User: Which surface of the target does this minibinder cover? The target is bacterial large ribosomal subunit protein uL23.

Target: MKDARDIIIRPLISEKSSDLMEDSKYTFVVSGKANKIEIKRALEEIFEVKVEAVNTINYKGKRKRLGRYPEGKQPSWKKAVITLAEGSKPIELFENR

Starting binder: SEAEMRRMMRDLDAKMEELRRAMADPGISIPELRRLATRHRFSMFYQYPSPEYEPYIDRAYREMMAMVDELERRRNQ

Computed backbone of the complex, before any changes:
Amino acid sequence: MKDARDIIIRPLISEKSSDLMEDSKYTFVVSGKANKIEIKRALEEIFEVKVEAVNTINYKGKRKRLGRYPEGKQPSWKKAVITLAEGSKPIELFENR
Amino acid sequence: SEAEMRRMMRDLDAKMEELRRAMADPGISIPELRRLATRHRFSMFYQYPSPEYEPYIDRAYREMMAMVDELERRRNQ
């Protein structure tokens, strides 16, 4: 199985993604090469939750201009909005400290 | 701000210490240690979303994973 760390890159934090959390929907930046099955399995492994649905949107990799990359490709990424199944525990991203 | 940067660095240090303590527990598997490090990374990105913190969080994460990789290697000897 592909490593979950290579599939799930980081949470995507925005006003919209924060609003979606009220509906048990969480948003992540994921590898552009990952499919929905891989994303679901990776998140279930990392957070020990049950995922009902995954919705993805493809993006071209774009950060501040870095110039050309003589040895590599510009990375692509997907925005993944996941929906937790009924009865699943929430994804806790804050440490209680 | 400077205060937020200092707090972020202290939180990174605390998460590193949590990983070290977990690594010392022989009852915790390598996959669980990797999940812990990954959850620490995501928690830090969530709590400190500004791009200026990315290099610090990523460096700490790479260090965590290197420590777990070395532990795995030693356990497999």

Advisor: It covers a largely hydrophobic patch that includes target Ile8, Pro11, Ile46, Phe47, Leu93 and Phe94, with charged Arg10, Glu45 and Glu95 alongside. The binder's second helix makes most of the contacts. All structures and outcomes here are computed, not measured.

User: Following Glu54Lys in the binder, how does it compare with the start?

Advisor: It is predicted to bind worse, so the start remains the running best. Glu54, on helix 3, forms a salt bridge with target Arg10. Lysine probably repels that arginine, though the variant cannot be placed reliably.

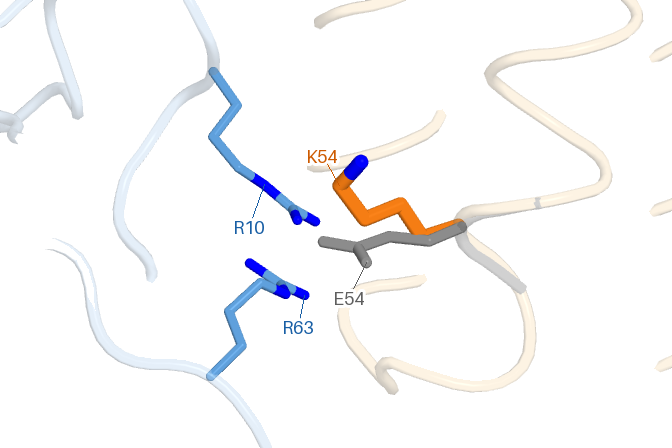
Glu54Lys overlaid on the earlier pose near target Arg10 and Arg63, with the old side chain gray, the new orange and target residues blue. Each close-up shows one of several predicted models, with close polar atoms joined by dashes; the text goes by what most predictions agree on, which may be fewer bonds.

User: Would dropping Phe45Leu mean missing a better binder?

Advisor: Yes, predicted binding is far better, making this the running best. On helix 2, Phe45 rests against target Arg10 and Pro11, while leucine keeps only Arg10. The smaller side chain may fit more easily, but the contacts alone don't explain the gain.

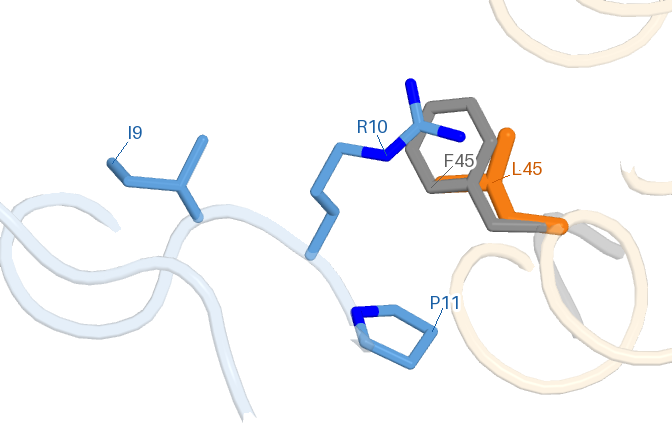
Phe45Leu beside target Ile9, Arg10 and Pro11.

User: Does Arg41Asn/Tyr46Lys/Glu54Val make it a weaker binder?

Advisor: Yes, far weaker in the prediction, with no dependable placement. Binder Arg41 normally hydrogen-bonds to the backbone of target Ile9, Tyr46 lies against target Ile13, Met21 and Phe94, and Glu54 pairs with target Arg10. Disturbing any of these could be responsible.

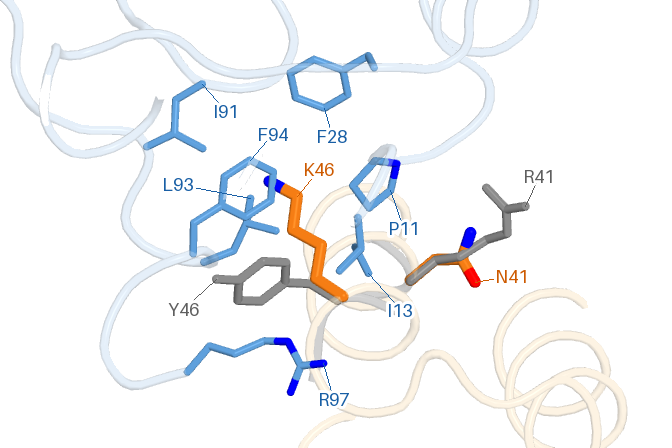
Tyr46Lys and Arg41Asn overlaid on the earlier pose near target Pro11, Ile13 and Phe94.

User: How does Arg35Trp/Phe42Val/Met65Gln compare with the running best?

Advisor: Modelled binding is worse. Tryptophan keeps arginine's contacts with target Glu45 and Ile46, and Gln65 on helix 3 gains a hydrogen bond to target Arg5. Val42, however, touches only target Pro11 and Phe47, giving up Ile8, Ile9, Arg10 and Ile46. Valine may be too short, although this design doesn't isolate it.

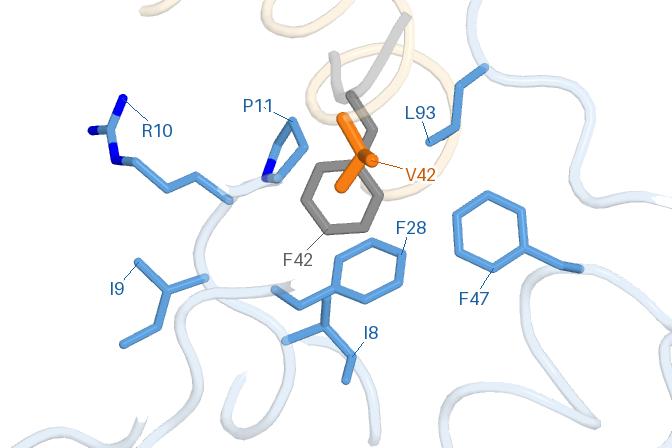
Phe42Val among target Ile8, Pro11 and Phe47.

User: If I skip Phe42Leu, do I miss a better binder?

Advisor: Yes, it is predicted to bind better and joins Leu45 in the running best. Leucine retains just target Ile8 and Phe47, but binder Tyr46 now reaches target Pro11, and binder Pro49 meets target Ile13. A slimmer hydrophobic residue may let its neighbours settle closer.

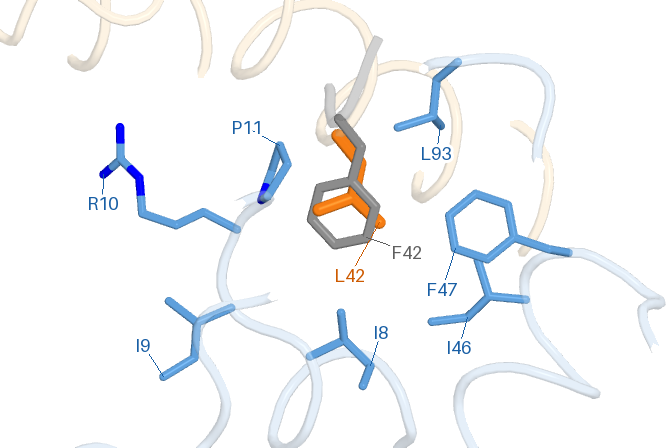
Phe42Leu among target Ile8, Pro11, Ile46 and Phe47.

User: Is the binder weaker with Arg35Gln/Arg39Phe?

Advisor: Yes, computed binding falls steeply. On helix 2, Gln35 trades a salt bridge with target Glu48 for a hydrogen bond to target Glu45. Phe39 touches target Phe47, Glu92 and Leu93 but loses arginine's hydrogen bond to the target Ile46 backbone. Binder Ser43 also leaves target Leu93, perhaps displaced by the ring.

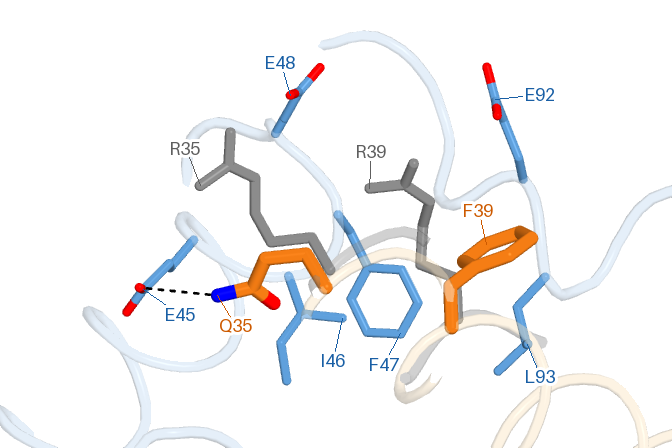
Arg35Gln/Arg39Phe near target Glu45, Ile46, Glu48 and Leu93.

User: Following Tyr46Glu, where does the binder stand?

Advisor: Far below the running best in predicted binding, and without a trustworthy pose. The tyrosine covers target Pro11, Ile13 and Phe94, a nonpolar surface that probably cannot compensate a carboxylate for losing its surrounding water.

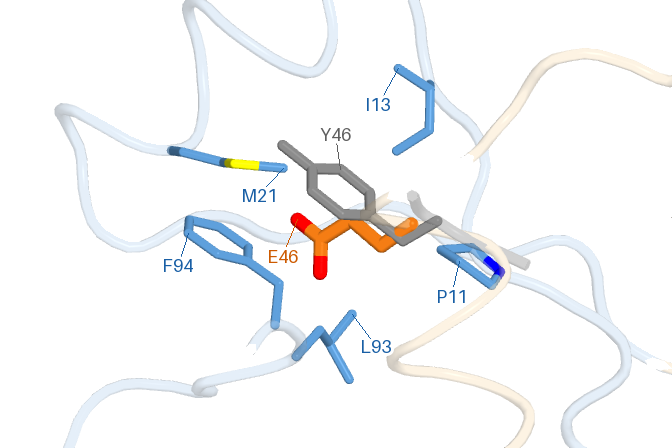
Tyr46Glu beside target Pro11, Ile13 and Phe94.

User: Would leaving out Leu42Gln cost me a better binder?

Advisor: No, expected binding declines sharply, and the binder's position becomes uncertain. Glutamine is close to leucine in size, so its polar amide is the likely mismatch with target Ile8 and Phe47.

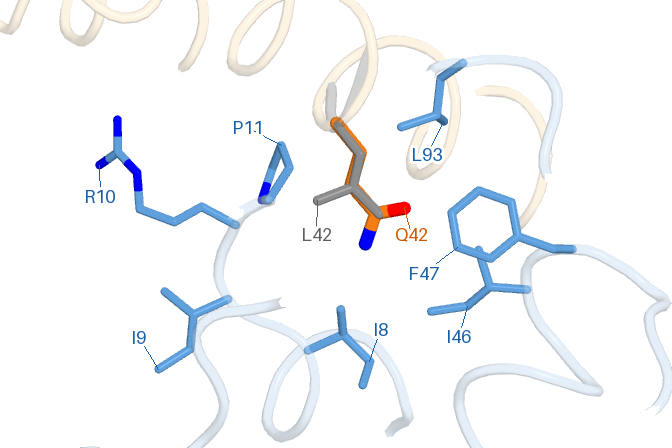
Leu42Gln overlaid on the earlier pose near target Ile8 and Phe47.

User: Does Arg35Asn/Glu54Asp weaken binding?

Advisor: It is predicted to strengthen it, and both substitutions carry forward. Asn35 gives up the salt bridge to target Glu48 and hydrogen-bonds to the target Glu45 backbone. Asp54 holds target Arg10 with a shorter side chain, and binder Tyr46 regains target Met21. Either substitution could supply the benefit.

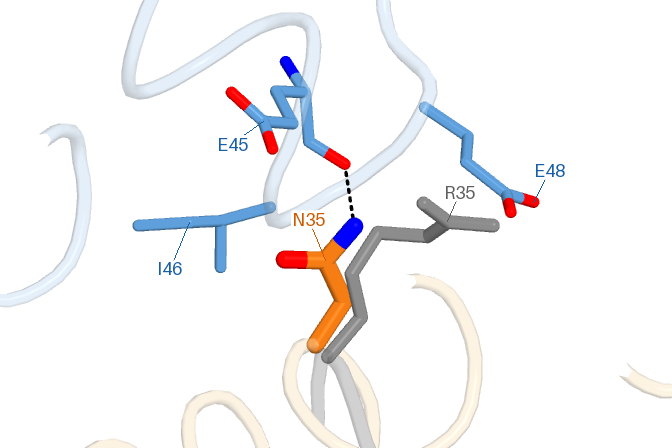
Arg35Asn beside target Glu45, Ile46 and Glu48.

User: How does Asn35Ile/Tyr46Ile measure up to the running best?

Advisor: It is predicted to bind worse. Ile35 loses the hydrogen bond to target Glu45, and the binder's new Ile46 lets go of target Ile13 and Met21. It gains a backbone hydrogen bond with target Arg97, while binder Arg39 exchanges target Phe47 for a salt bridge to target Glu48, but these apparently don't compensate.

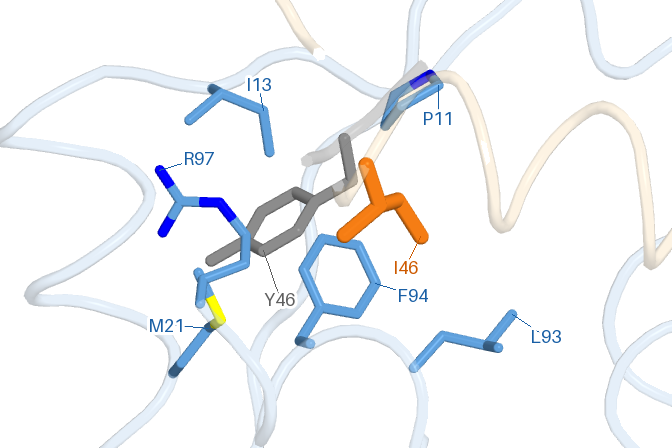
Tyr46Ile near target Ile13, Met21, Phe94 and Arg97.

User: Would I miss an improvement by dropping Asp11Ser?

Advisor: No, modelled binding is about the same, so the running best stands. Neither side chain at this helix 1 position makes lasting contact with the target here.

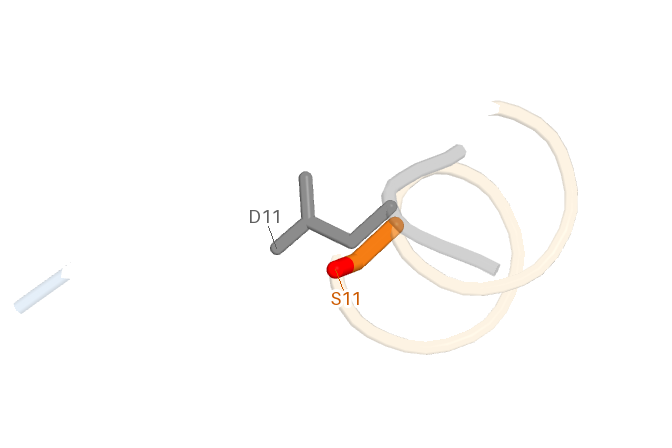
Asp11Ser, with no target residue close enough to draw.

User: Would Arg41Glu/Leu42Phe/Leu45Phe give a weaker binder?

Advisor: Yes, a far weaker one by prediction. Glu41 replaces the hydrogen bond to target Ile9 with a salt bridge to target Arg68. Phe42 spreads over more of the target, Phe45 keeps the same partners, and binder Tyr46 loses target Pro11. Both rings reverse earlier gains, suggesting that broader contact need not mean better fit.

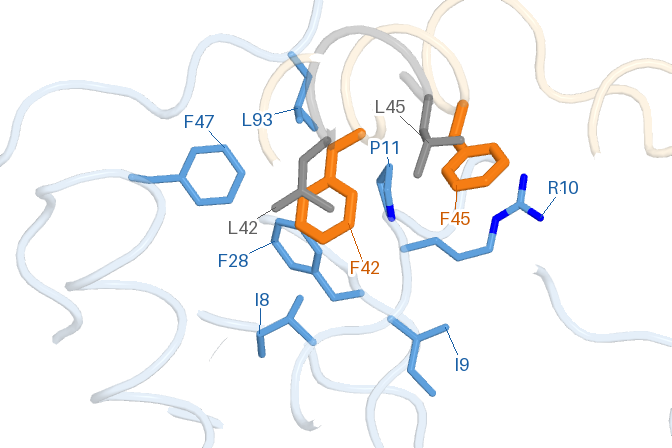
Leu42Phe and Leu45Phe near target Arg10, Pro11, Phe28 and Phe47.

User: Following Asp11Ser/Met16Lys/Gln47Met, how does binding compare?

Advisor: It is predicted to improve, and all three enter the running best. On helix 2, Gln47 only grazes target Leu93 and Asn96, whereas methionine lies against target Phe94 and Glu95. Ser11 now hydrogen-bonds to target Glu95, while binder position 16 stays out of steady contact. Methionine plausibly helps, since Asp11Ser alone changes little, but its share isn't isolated.

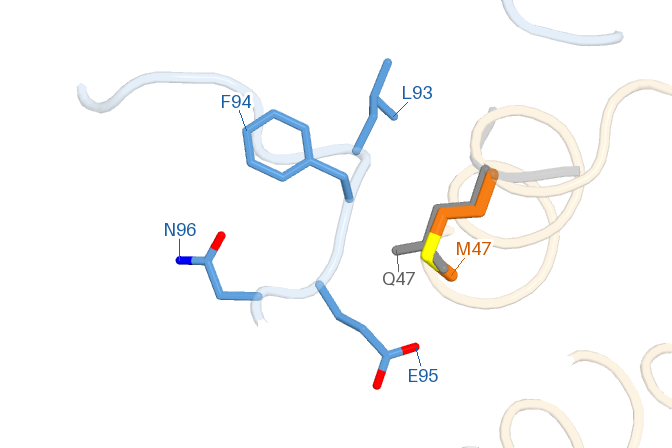
Gln47Met beside target Leu93, Phe94, Glu95 and Asn96.

User: If I set Leu45Val/Asp54Thr aside, am I losing a better binder?

Advisor: No, computed binding declines. Valine still touches target Arg10 and Pro11, but threonine loses the salt bridge to that arginine, and binder Leu42 shifts from target Ile8 to Pro11. The missing charge is a likely cause, though valine may contribute.

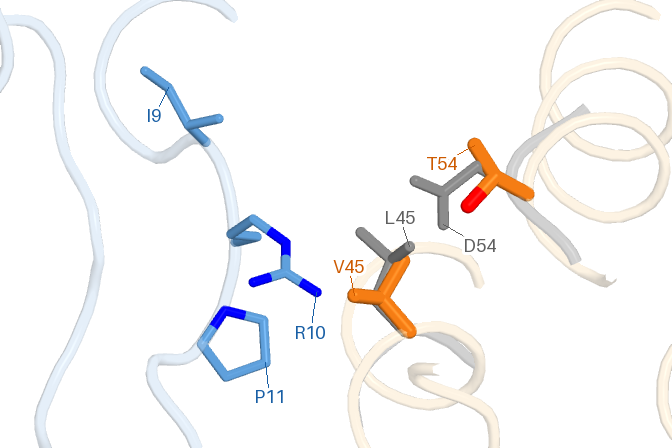
Leu45Val/Asp54Thr near target Ile9, Arg10 and Pro11.

User: Does Ser50Ala make the binder weaker?

Advisor: Not weaker, just about equivalent in the prediction, and it isn't kept. This loop position has no persistent target contact with either side chain.

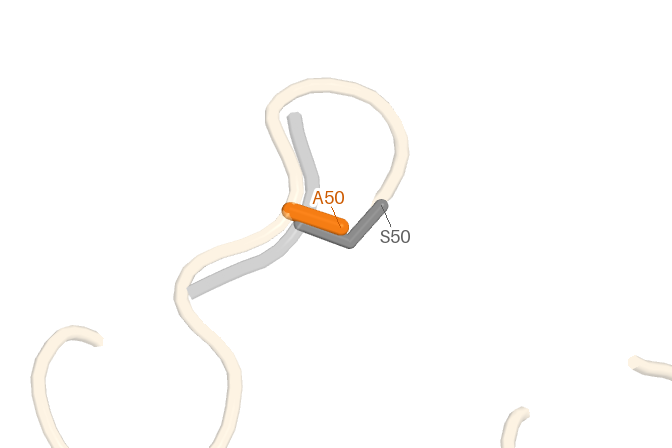
Ser50Ala, with no target residue near enough to show.

User: How does Leu36Met fare against the running best?

Advisor: It is expected to bind comparably and isn't carried forward. Although the position lies on helix 2, neither residue steadily engages the target.

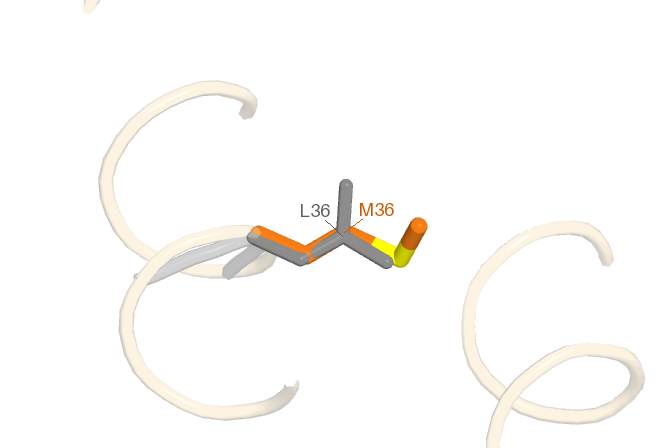
Leu36Met, with no target residue within drawing range.

User: Would omitting Met9Arg/Glu52Lys mean missing a better binder?

Advisor: No, predicted binding is about the same, leaving the running best unchanged. These positions, on helices 1 and 3, have no stable target partners before or after. Binder Leu42 loses contact with target Arg10, at no evident cost.

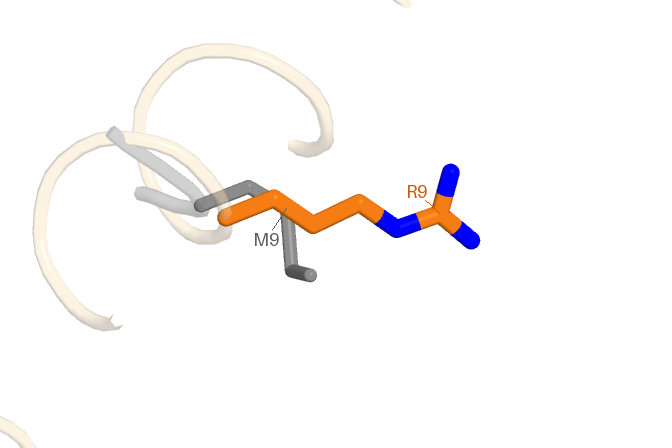
Met9Arg, with no target residue close enough to appear.

User: Which design is best overall, and what does this target want?

Advisor: The best carries Asp11Ser/Met16Lys/Arg35Asn/Phe42Leu/Phe45Leu/Gln47Met/Glu54Asp. It is predicted to bind far better than the start, with a confidently modelled interface.

Its sequence: SEAEMRRMMRSLDAKKEELRRAMADPGISIPELRNLATRHRLSMLYMYPSPEYDPYIDRAYREMMAMVDELERRRNQ

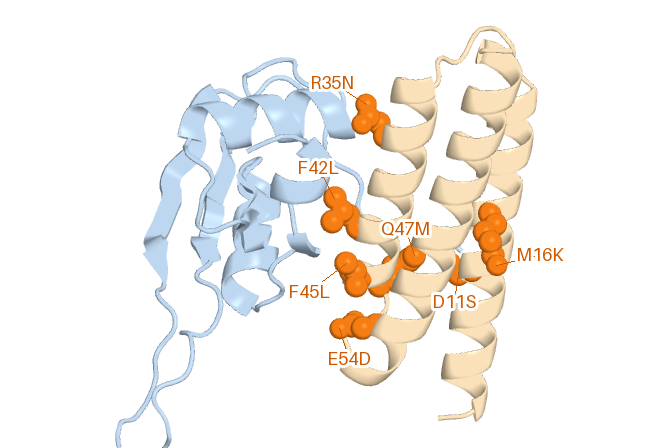
The final complex, with the target pale blue, the binder pale orange and side chains that differ from the start as orange spheres.

The predictions favor a hydrophobic face on helix 2 with carefully sized side chains. Leucine is preferred to phenylalanine at binder position 42, against target Ile8 and Phe47, and at 45, against target Arg10 and Pro11. Binder position 46 favors tyrosine, spanning target Pro11, Ile13, Met21, Leu93 and Phe94.

Around that face, they favor an acidic residue at binder position 54 for target Arg10. The best design also keeps Arg39 and Arg41 and adds Asn35, all hydrogen-bonding to the target backbone, and sets Met47 against target Phe94. Evidence for those four comes only from combined substitutions.

The predictions argue against polar glutamine at binder position 42, a charge at 46 and lysine at 54. Substitutions made only at positions without target contact leave modelled binding about the same.